# Mutating a minibinder against a bacterial YCII-related protein

The starting design is an 89-residue helical minibinder that rests helices 1, 2 and 5 against its target, a bacterial YCII-related domain-containing protein.

Target sequence: MKNFVLLLRVNTNMDPGAFTDPREVADRAKWLEDVKEKGIVKNLGGTMPPIPPMATTIFADGSVKEGPFKEVEHFLTGFLIIEVEDLEAAKKIAATNPILVAGGSVEIREILLR

Starting design: SEARRKLIEKLIDTIKGIQLLLAVATPEELLETFQAVPFDKVLGKELVDKFVDELVEIVENYGPEEAFPKIKKVLKEVEKRLEEALANN

A model of the two together, with the target as the first chain:
């Protein structure tokens, strides 16, 4: 079994209206329940607001920019950690996340435990 | 002033960022996020307290499916008030 972080990302081109449809709100809640029922959640994660008082970035030259790391147009806004057999299994779980329909993305990264 | 204009512009970007959280956050997390931002430095304590009271009412009295559209409406009104402040600066 391997550990994967799912990194939920949004961007400024997404329409916030798409996130408030009752069907889509229900789909988000159901997705998380379904994943939890599979017994694969290693860490339930959390929401990471991509805004200045709750995010900042420090660079190697010592400079500090308020807000999330913006060199990628899609900002991190949440995460969870799952334990599954391999990357293909992680992709199948992530591919059903409703953020994708809303125009966001899910970055999947294997965590090498020591 | 230029400093005030920059602050208003930063808060407009911030409220737009909070709106993106509608895709991932719970209603409670949206309220907590809103309260962390010093919107009162531009909009005044009385108006911001009113917005917070509206958000608390929504979070306490509605399930998520009804809460999210109502929260979006409040966040859009905050954005509108910030844009009005920018225009009058």
């Amino acid at each position: 079994m391997k550990n994967f972080v799912l990194l939920l990302r949004v961007n400024t081109n997404m329409d916030p209206g798409a996130f408030t449809d009752p069907r889509e709100v229900a789909d988000r809640a159901k997705w998380l329940e379904d994943v939890k029922e599979k017994g694969i959640v290693k860490n339930l994660g959390g929401t990471m607001p991509p805004i200045p008082p709750m995010a900042t970035t420090i660079f190697a030259d010592g400079s500090v920019k308020e807000g999330p790391f913006k060199e990628v147009e899609h900002f991190l806004t949440g995460f969870l950690i799952i334990e599954v057999e391999d990357l293909e299994a992680a992709k199948k779980i992530a591919a059903t996340n409703p953020i994708l329909v809303a125009g966001g993305s899910v970055e999947i990264r294997e965590i090498l435990l020591r | 002033s230029e400093a005030r204009r920059k602050l208003i512009e930063k808060l407009i970007d911030t409220i737009k960022g909070i709106q993106l959280l509608l895709a991932v956050a719970t209603p409670e997390e949206l309220l907590e996020t809103f309260q962390a931002v010093p919107f009162d430095k531009v909009l005044g304590k009385e108006l911001v307290d009113k917005f917070v009271d509206e958000l608390v009412e929504i979070v306490e009295n509605y399930g998520p499916e009804e809460a999210f559209p109502k929260i979006k409406k409040v966040l859009k009104e905050v954005e509108k008030r910030l844009e009005e402040a920018l225009a009058n600066n």

Binder helix 1 supplies a largely nonpolar stretch, Leu20 to Val24, that meets target residues including Val10, Phe19, Arg28 and Thr77. Helix 2 lies along the target's proline-rich loop from Thr47 to Met54, and helix 5 sits by target Gly17, Thr20, Pro22 and Val25. All structures and outcomes here are computed, not measured. Each trial mutates the best design so far and is compared with it, and only improvements are carried forward.

## Trial 1: K10L and A25L

Q: Binder Lys10 touches target Pro52 and forms a salt bridge with Glu66, while binder Ala25 grazes target Arg28 and Thr47. What if both become leucine?

A: Predicted affinity falls, and no reliable binding pose emerges. The effects of the two leucines cannot be separated.

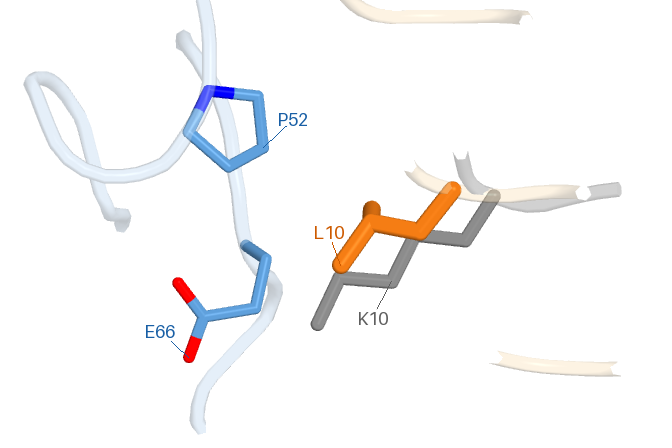
K10L beside target Pro52 and Glu66, with the old side chain gray, the new one orange and target residues blue. In every panel, a dashed line is a polar contact in that particular model; the text goes by what most predictions agree on, which may be fewer bonds.

## Trial 2: T33I

Q: Binder Thr33 rests against target Pro49, Ile51 and Met54. How does isoleucine fare?

A: It is predicted to be neutral. Ile33 keeps target Pro49 and Met54 but loses Ile51, and the threonine hydroxyl appears dispensable.

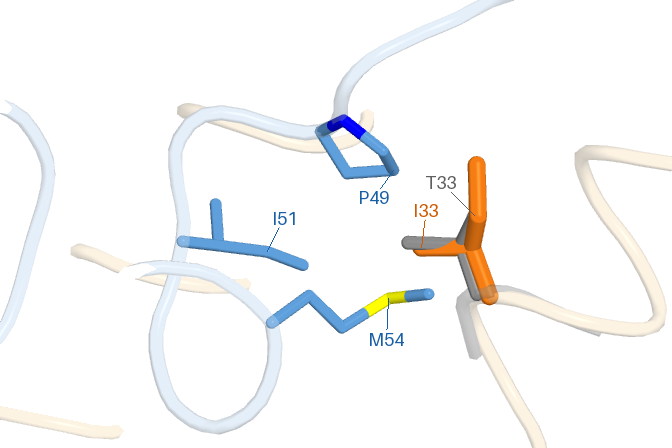
T33I with target Pro49, Ile51 and Met54.

## Trial 3: L22V and A25Q

Q: Binder Leu22 contacts target Phe19 and Thr20, and its backbone hydrogen-bonds to Arg28. Binder Ala25 skims target Arg28 and Thr47. What do valine and glutamine do?

A: The variant is expected to be a weaker binder and cannot be placed with confidence. Valine may suit the helix less well, or glutamine may crowd the binder's loop.

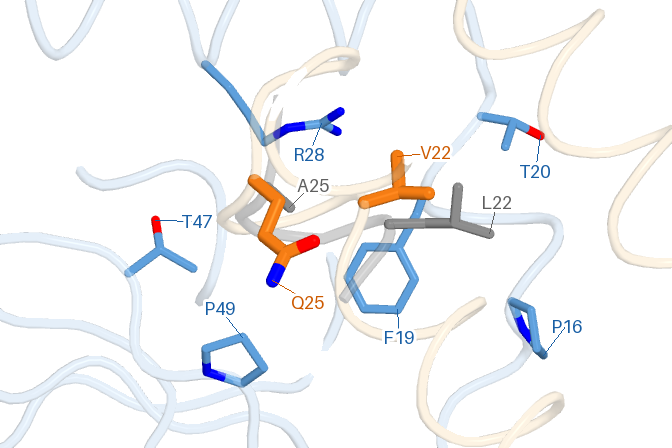
L22V and A25Q near target Phe19, Thr20, Arg28 and Thr47.

## Trial 4: A36I

Q: Binder Ala36, in helix 2, touches target Met54. What happens with isoleucine?

A: The mutation is computed to be unfavorable, leaving the pose uncertain. There is probably too little room for a branched side chain.

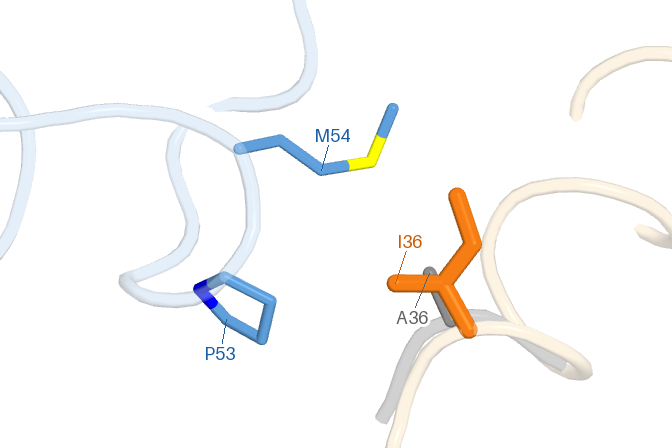
A36I beside target Pro53 and Met54.

## Trial 5: T14L and A23I

Q: Binder Thr14 meets target Ile51, while binder Ala23 touches target Phe19 and bonds to Arg28 through its backbone. What follows from leucine and isoleucine?

A: The modelled interface deteriorates, with no dependable pose. Isoleucine may be too bulky where the helix approaches the target closely, though leucine could also contribute.

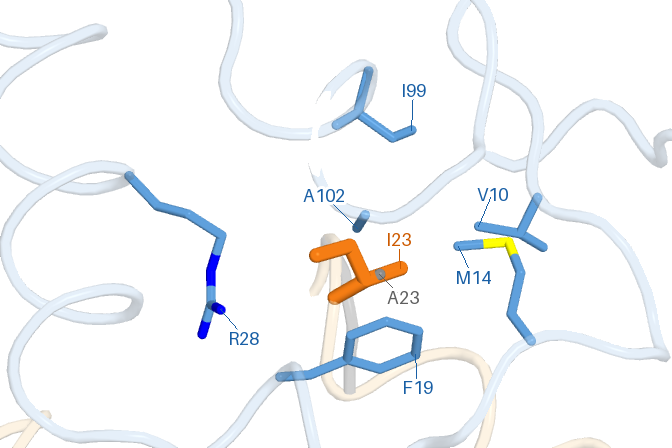
A23I among target Val10, Phe19, Arg28 and Ile99.

## Trial 6: I18R and F68I

Q: Binder Ile18 leans on target Ile51, and binder Phe68 on target Thr20 and Val25. How do arginine and isoleucine compare?

A: The pair is predicted to be deleterious, and the complex is too uncertain to inspect. A charge beside the target's nonpolar loop or altered helix 5 packing could be responsible.

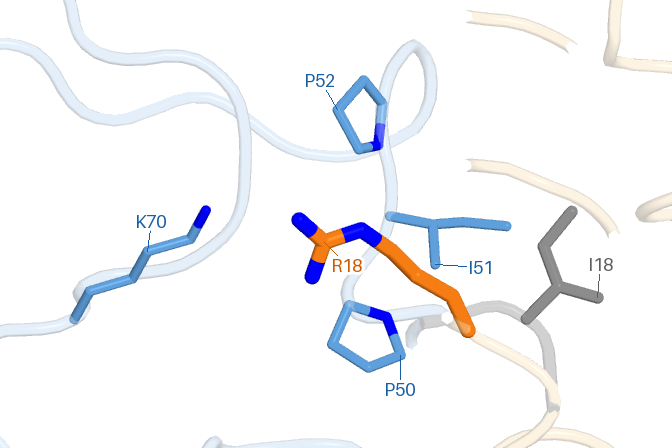
I18R near target Pro50, Ile51, Pro52 and Lys70.

## Trial 7: E29Q and E65D

Q: Binder Glu29 hydrogen-bonds to target Thr47, and binder Glu65 lies against target Pro22 and Val25. What if they become glutamine and aspartate?

A: Predicted affinity holds steady. Gln29 keeps the bond and nestles against target Thr47, suggesting no charge is needed there. The shorter Asp65 only grazes target Pro22 and Val25.

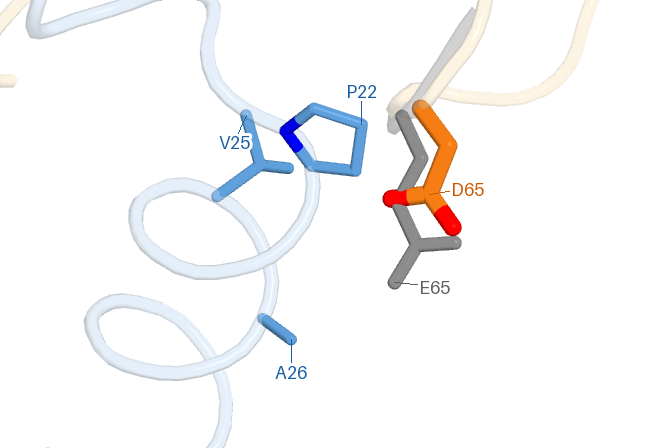
E65D with target Pro22, Val25 and Ala26.

## Trial 8: T14K and A23M

Q: Binder Thr14 sits on target Ile51, and binder Ala23 by target Phe19 and Arg28. What do lysine and methionine bring?

A: A weaker binder is expected, with no trustworthy pose. Crowding at binder position 23 is again plausible, but position 14 has changed both times too.

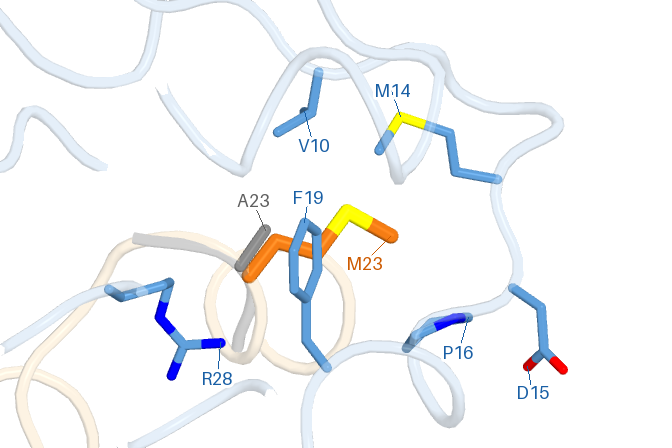
A23M among target Val10, Met14, Phe19 and Arg28.

## Trial 9: L22F and F68A

Q: The side chain of binder Leu22 meets target Phe19 and Thr20, and binder Phe68 meets target Thr20 and Val25. What if one gains a ring and the other loses it?

A: The exchange is predicted to be neutral. Phe22 preserves leucine's contacts, while Ala68 retains only target Thr20. Elsewhere, contact with target Ala26 appears and contacts with Asn11 and Gly17 lapse. The size changes may offset each other.

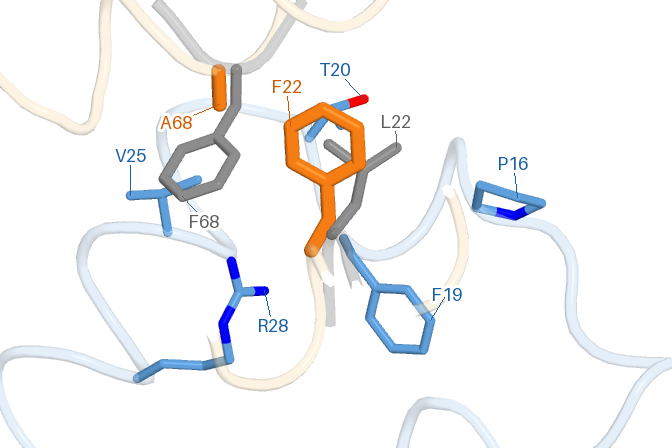
L22F and F68A with target Phe19, Thr20, Val25 and Arg28.

## Trial 10: K72Y

Q: Binder Lys72, in helix 5, touches target Gly17 and Thr20. What does tyrosine do?

A: Predicted affinity rises, and K72Y joins the best design so far. Tyr72 keeps both contacts and adds target Pro16, probably helping because aromatic rings pack well against proline. Meanwhile, binder Leu21 trades target Pro50 for Thr47, and binder Leu22 leaves target Thr20.

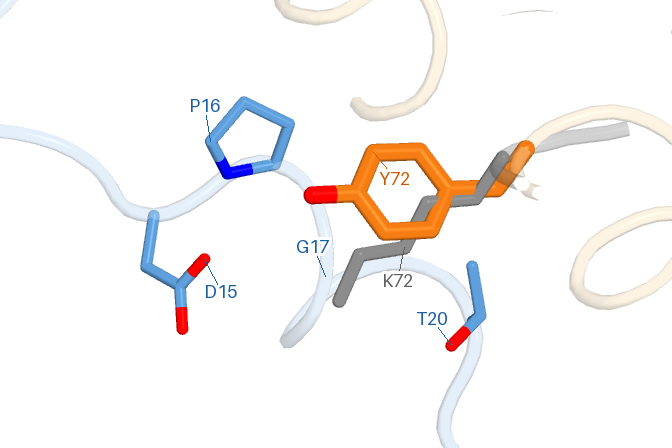
K72Y beside target Pro16, Gly17 and Thr20.

## Trial 11: L22F and A36Y

Q: Binder Leu22 now engages target Phe19 and Arg28, and binder Ala36 touches target Met54. What if both turn aromatic?

A: The combination is computed to be unfavorable. Phe22 adds target Thr20 and Tyr36 still meets target Met54, so the contacts do not explain the loss. Trials 4 and 9 hint at excess bulk at position 36, without proving it.

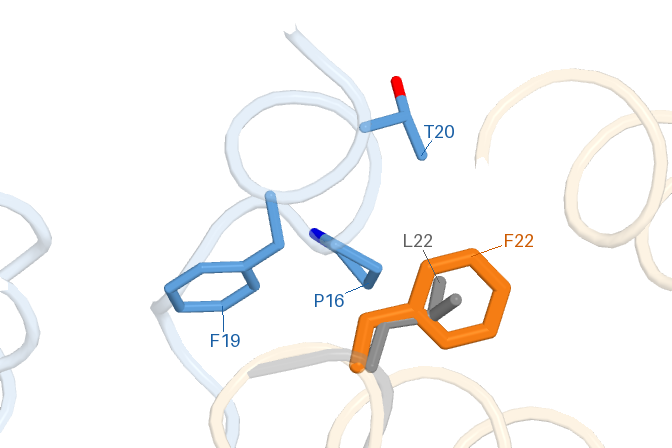
L22F near target Pro16, Phe19 and Thr20.

## Trial 12: K10M

Q: Binder Lys10 forms a salt bridge with target Glu66. What happens with uncharged methionine?

A: Predicted affinity is essentially unchanged. Met10 makes no lasting target contact, so the bridge probably contributes little.

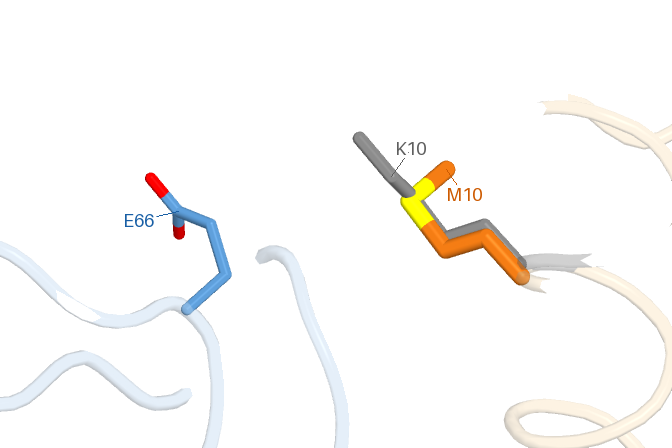
K10M with target Glu66.

## Trial 13: T14I and E65S

Q: Binder Thr14 contacts target Ile51, and binder Glu65 contacts target Val25. How do isoleucine and serine fare?

A: Together they are predicted to be neutral. Ile14 reaches target Pro52 as well as Ile51, while Ser65 merely brushes target Pro22 and Val25. A small gain may cancel a small loss.

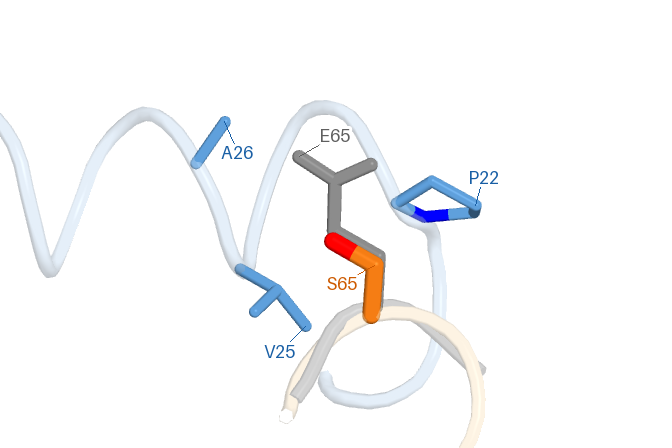
E65S beside target Pro22, Val25 and Ala26.

## Trial 14: T33W and Y72V

Q: Binder Thr33 fits against target Pro49, Ile51 and Met54, and binder Tyr72 covers target Pro16, Gly17 and Thr20. What comes of tryptophan and valine?

A: Predicted affinity falls sharply, and no credible pose remains. Tryptophan may overfill the space by the proline-rich loop, while valine probably forfeits tyrosine's reach.

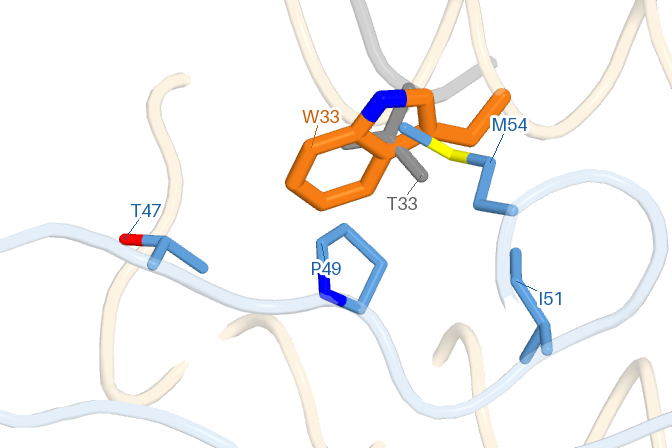
T33W among target Thr47, Pro49, Ile51 and Met54.

## Trial 15: V24I

Q: Binder Val24 touches Leu8 and Thr77 on the target's strands. What does an extra carbon do?

A: The modelled interface is about as good as before. Ile24 keeps both contacts and adds target Ile99, suggesting spare room but little reward for filling it.

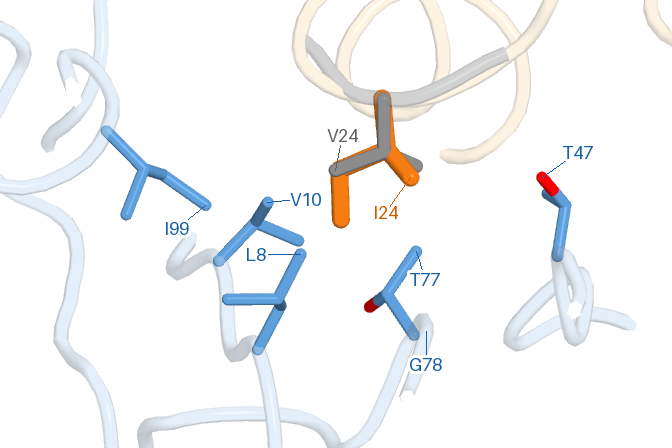
V24I with target Leu8, Thr77 and Ile99.

## Trial 16: L22R and E65Y

Q: Binder Leu22 lies by target Phe19 and Arg28, and binder Glu65 by target Val25. What if they become arginine and tyrosine?

A: This is expected to be a much weaker binder, and its placement is unresolved. A positive charge in a nonpolar spot near target Arg28 is a plausible cause, though tyrosine's bulk may also matter.

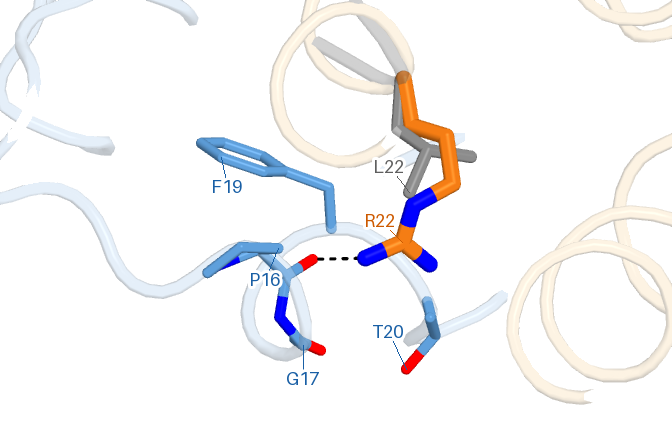
L22R near target Pro16, Gly17, Phe19 and Thr20.

## Trial 17: G17R and F68L

Q: Binder Gly17 scarcely reaches target Pro50 and Ile51, while binder Phe68 rests on target Val25. What do arginine and leucine change?

A: The modelled interface improves greatly, and both mutations enter the best design so far. Arg17 hydrogen-bonds to the target backbone at Pro50 and Glu71 and lies against Ile51 and Phe75, while Leu68 keeps target Val25. Binder Leu20 gains target Pro16 and Phe75, although binder Ile18 loses target Ile51. Arginine seems to span a gap, packing with its stem and bonding with its tip, but neither mutation is tested alone.

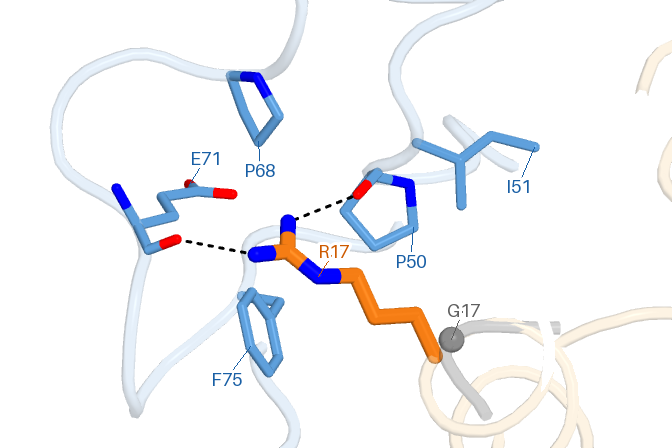
G17R with target Pro50, Ile51, Glu71 and Phe75.

## Trial 18: R17F and L68R

Q: Binder Arg17 engages target Pro50, Ile51, Glu71 and Phe75, and binder Leu68 touches target Val25. How do phenylalanine and arginine compare?

A: They are predicted to be strongly deleterious. Phe17 contacts target Thr12, Ile51 and Phe75 but cannot make arginine's hydrogen bonds, and Arg68 puts a positive charge near target Arg28. Lost bonds and repulsion may both contribute.

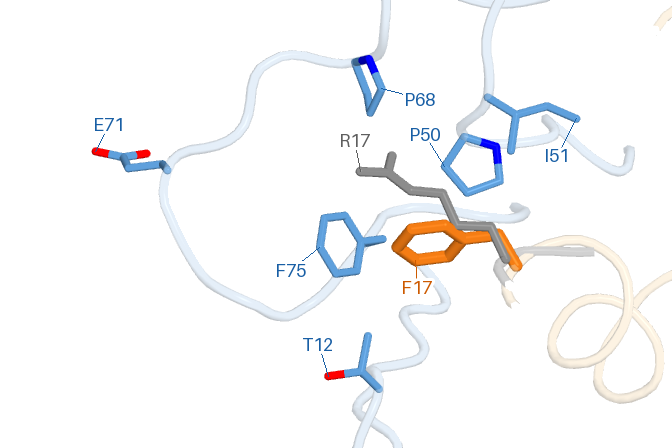
R17F among target Thr12, Pro50, Ile51, Glu71 and Phe75.

## The final design and what the target wants

The best design overall carries G17R, F68L and K72Y. It has a confidently modelled interface and is expected to bind far more strongly than the starting design.

Final sequence: SEARRKLIEKLIDTIKRIQLLLAVATPEELLETFQAVPFDKVLGKELVDKFVDELVEIVENYGPEEALPKIYKVLKEVEKRLEEALANN

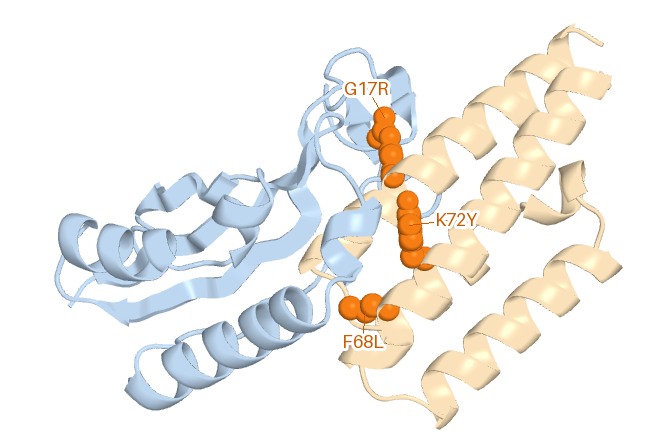
The final complex, with the target pale blue, the binder pale orange and the mutated side chains as orange spheres.

The predictions favor a nonpolar core at binder positions 20 to 24, covering target Val10, Phe19, Pro49, Phe75 and Thr77, with the binder backbone at 22 and 23 bonded to target Arg28. Around it, they favor an aromatic ring at binder 72 against target Pro16, and a long hydrogen-bond donor at binder 17 paired with a nonpolar leucine at 68. Binder helix 2 appears to suit a hydrogen-bonding side chain at 29, a compact one at 33 and a small one at 36.

Charges at binder positions 10, 29 and 65 seem dispensable, and extra contacts alone do not ensure higher predicted affinity. The predictions argue against bulk at binder 36. Less certainly, because the evidence comes from paired mutations, they also disfavor larger side chains at 23, tryptophan at 33, and positive charge at 18, 22 or 68, the last two lying near target Arg28.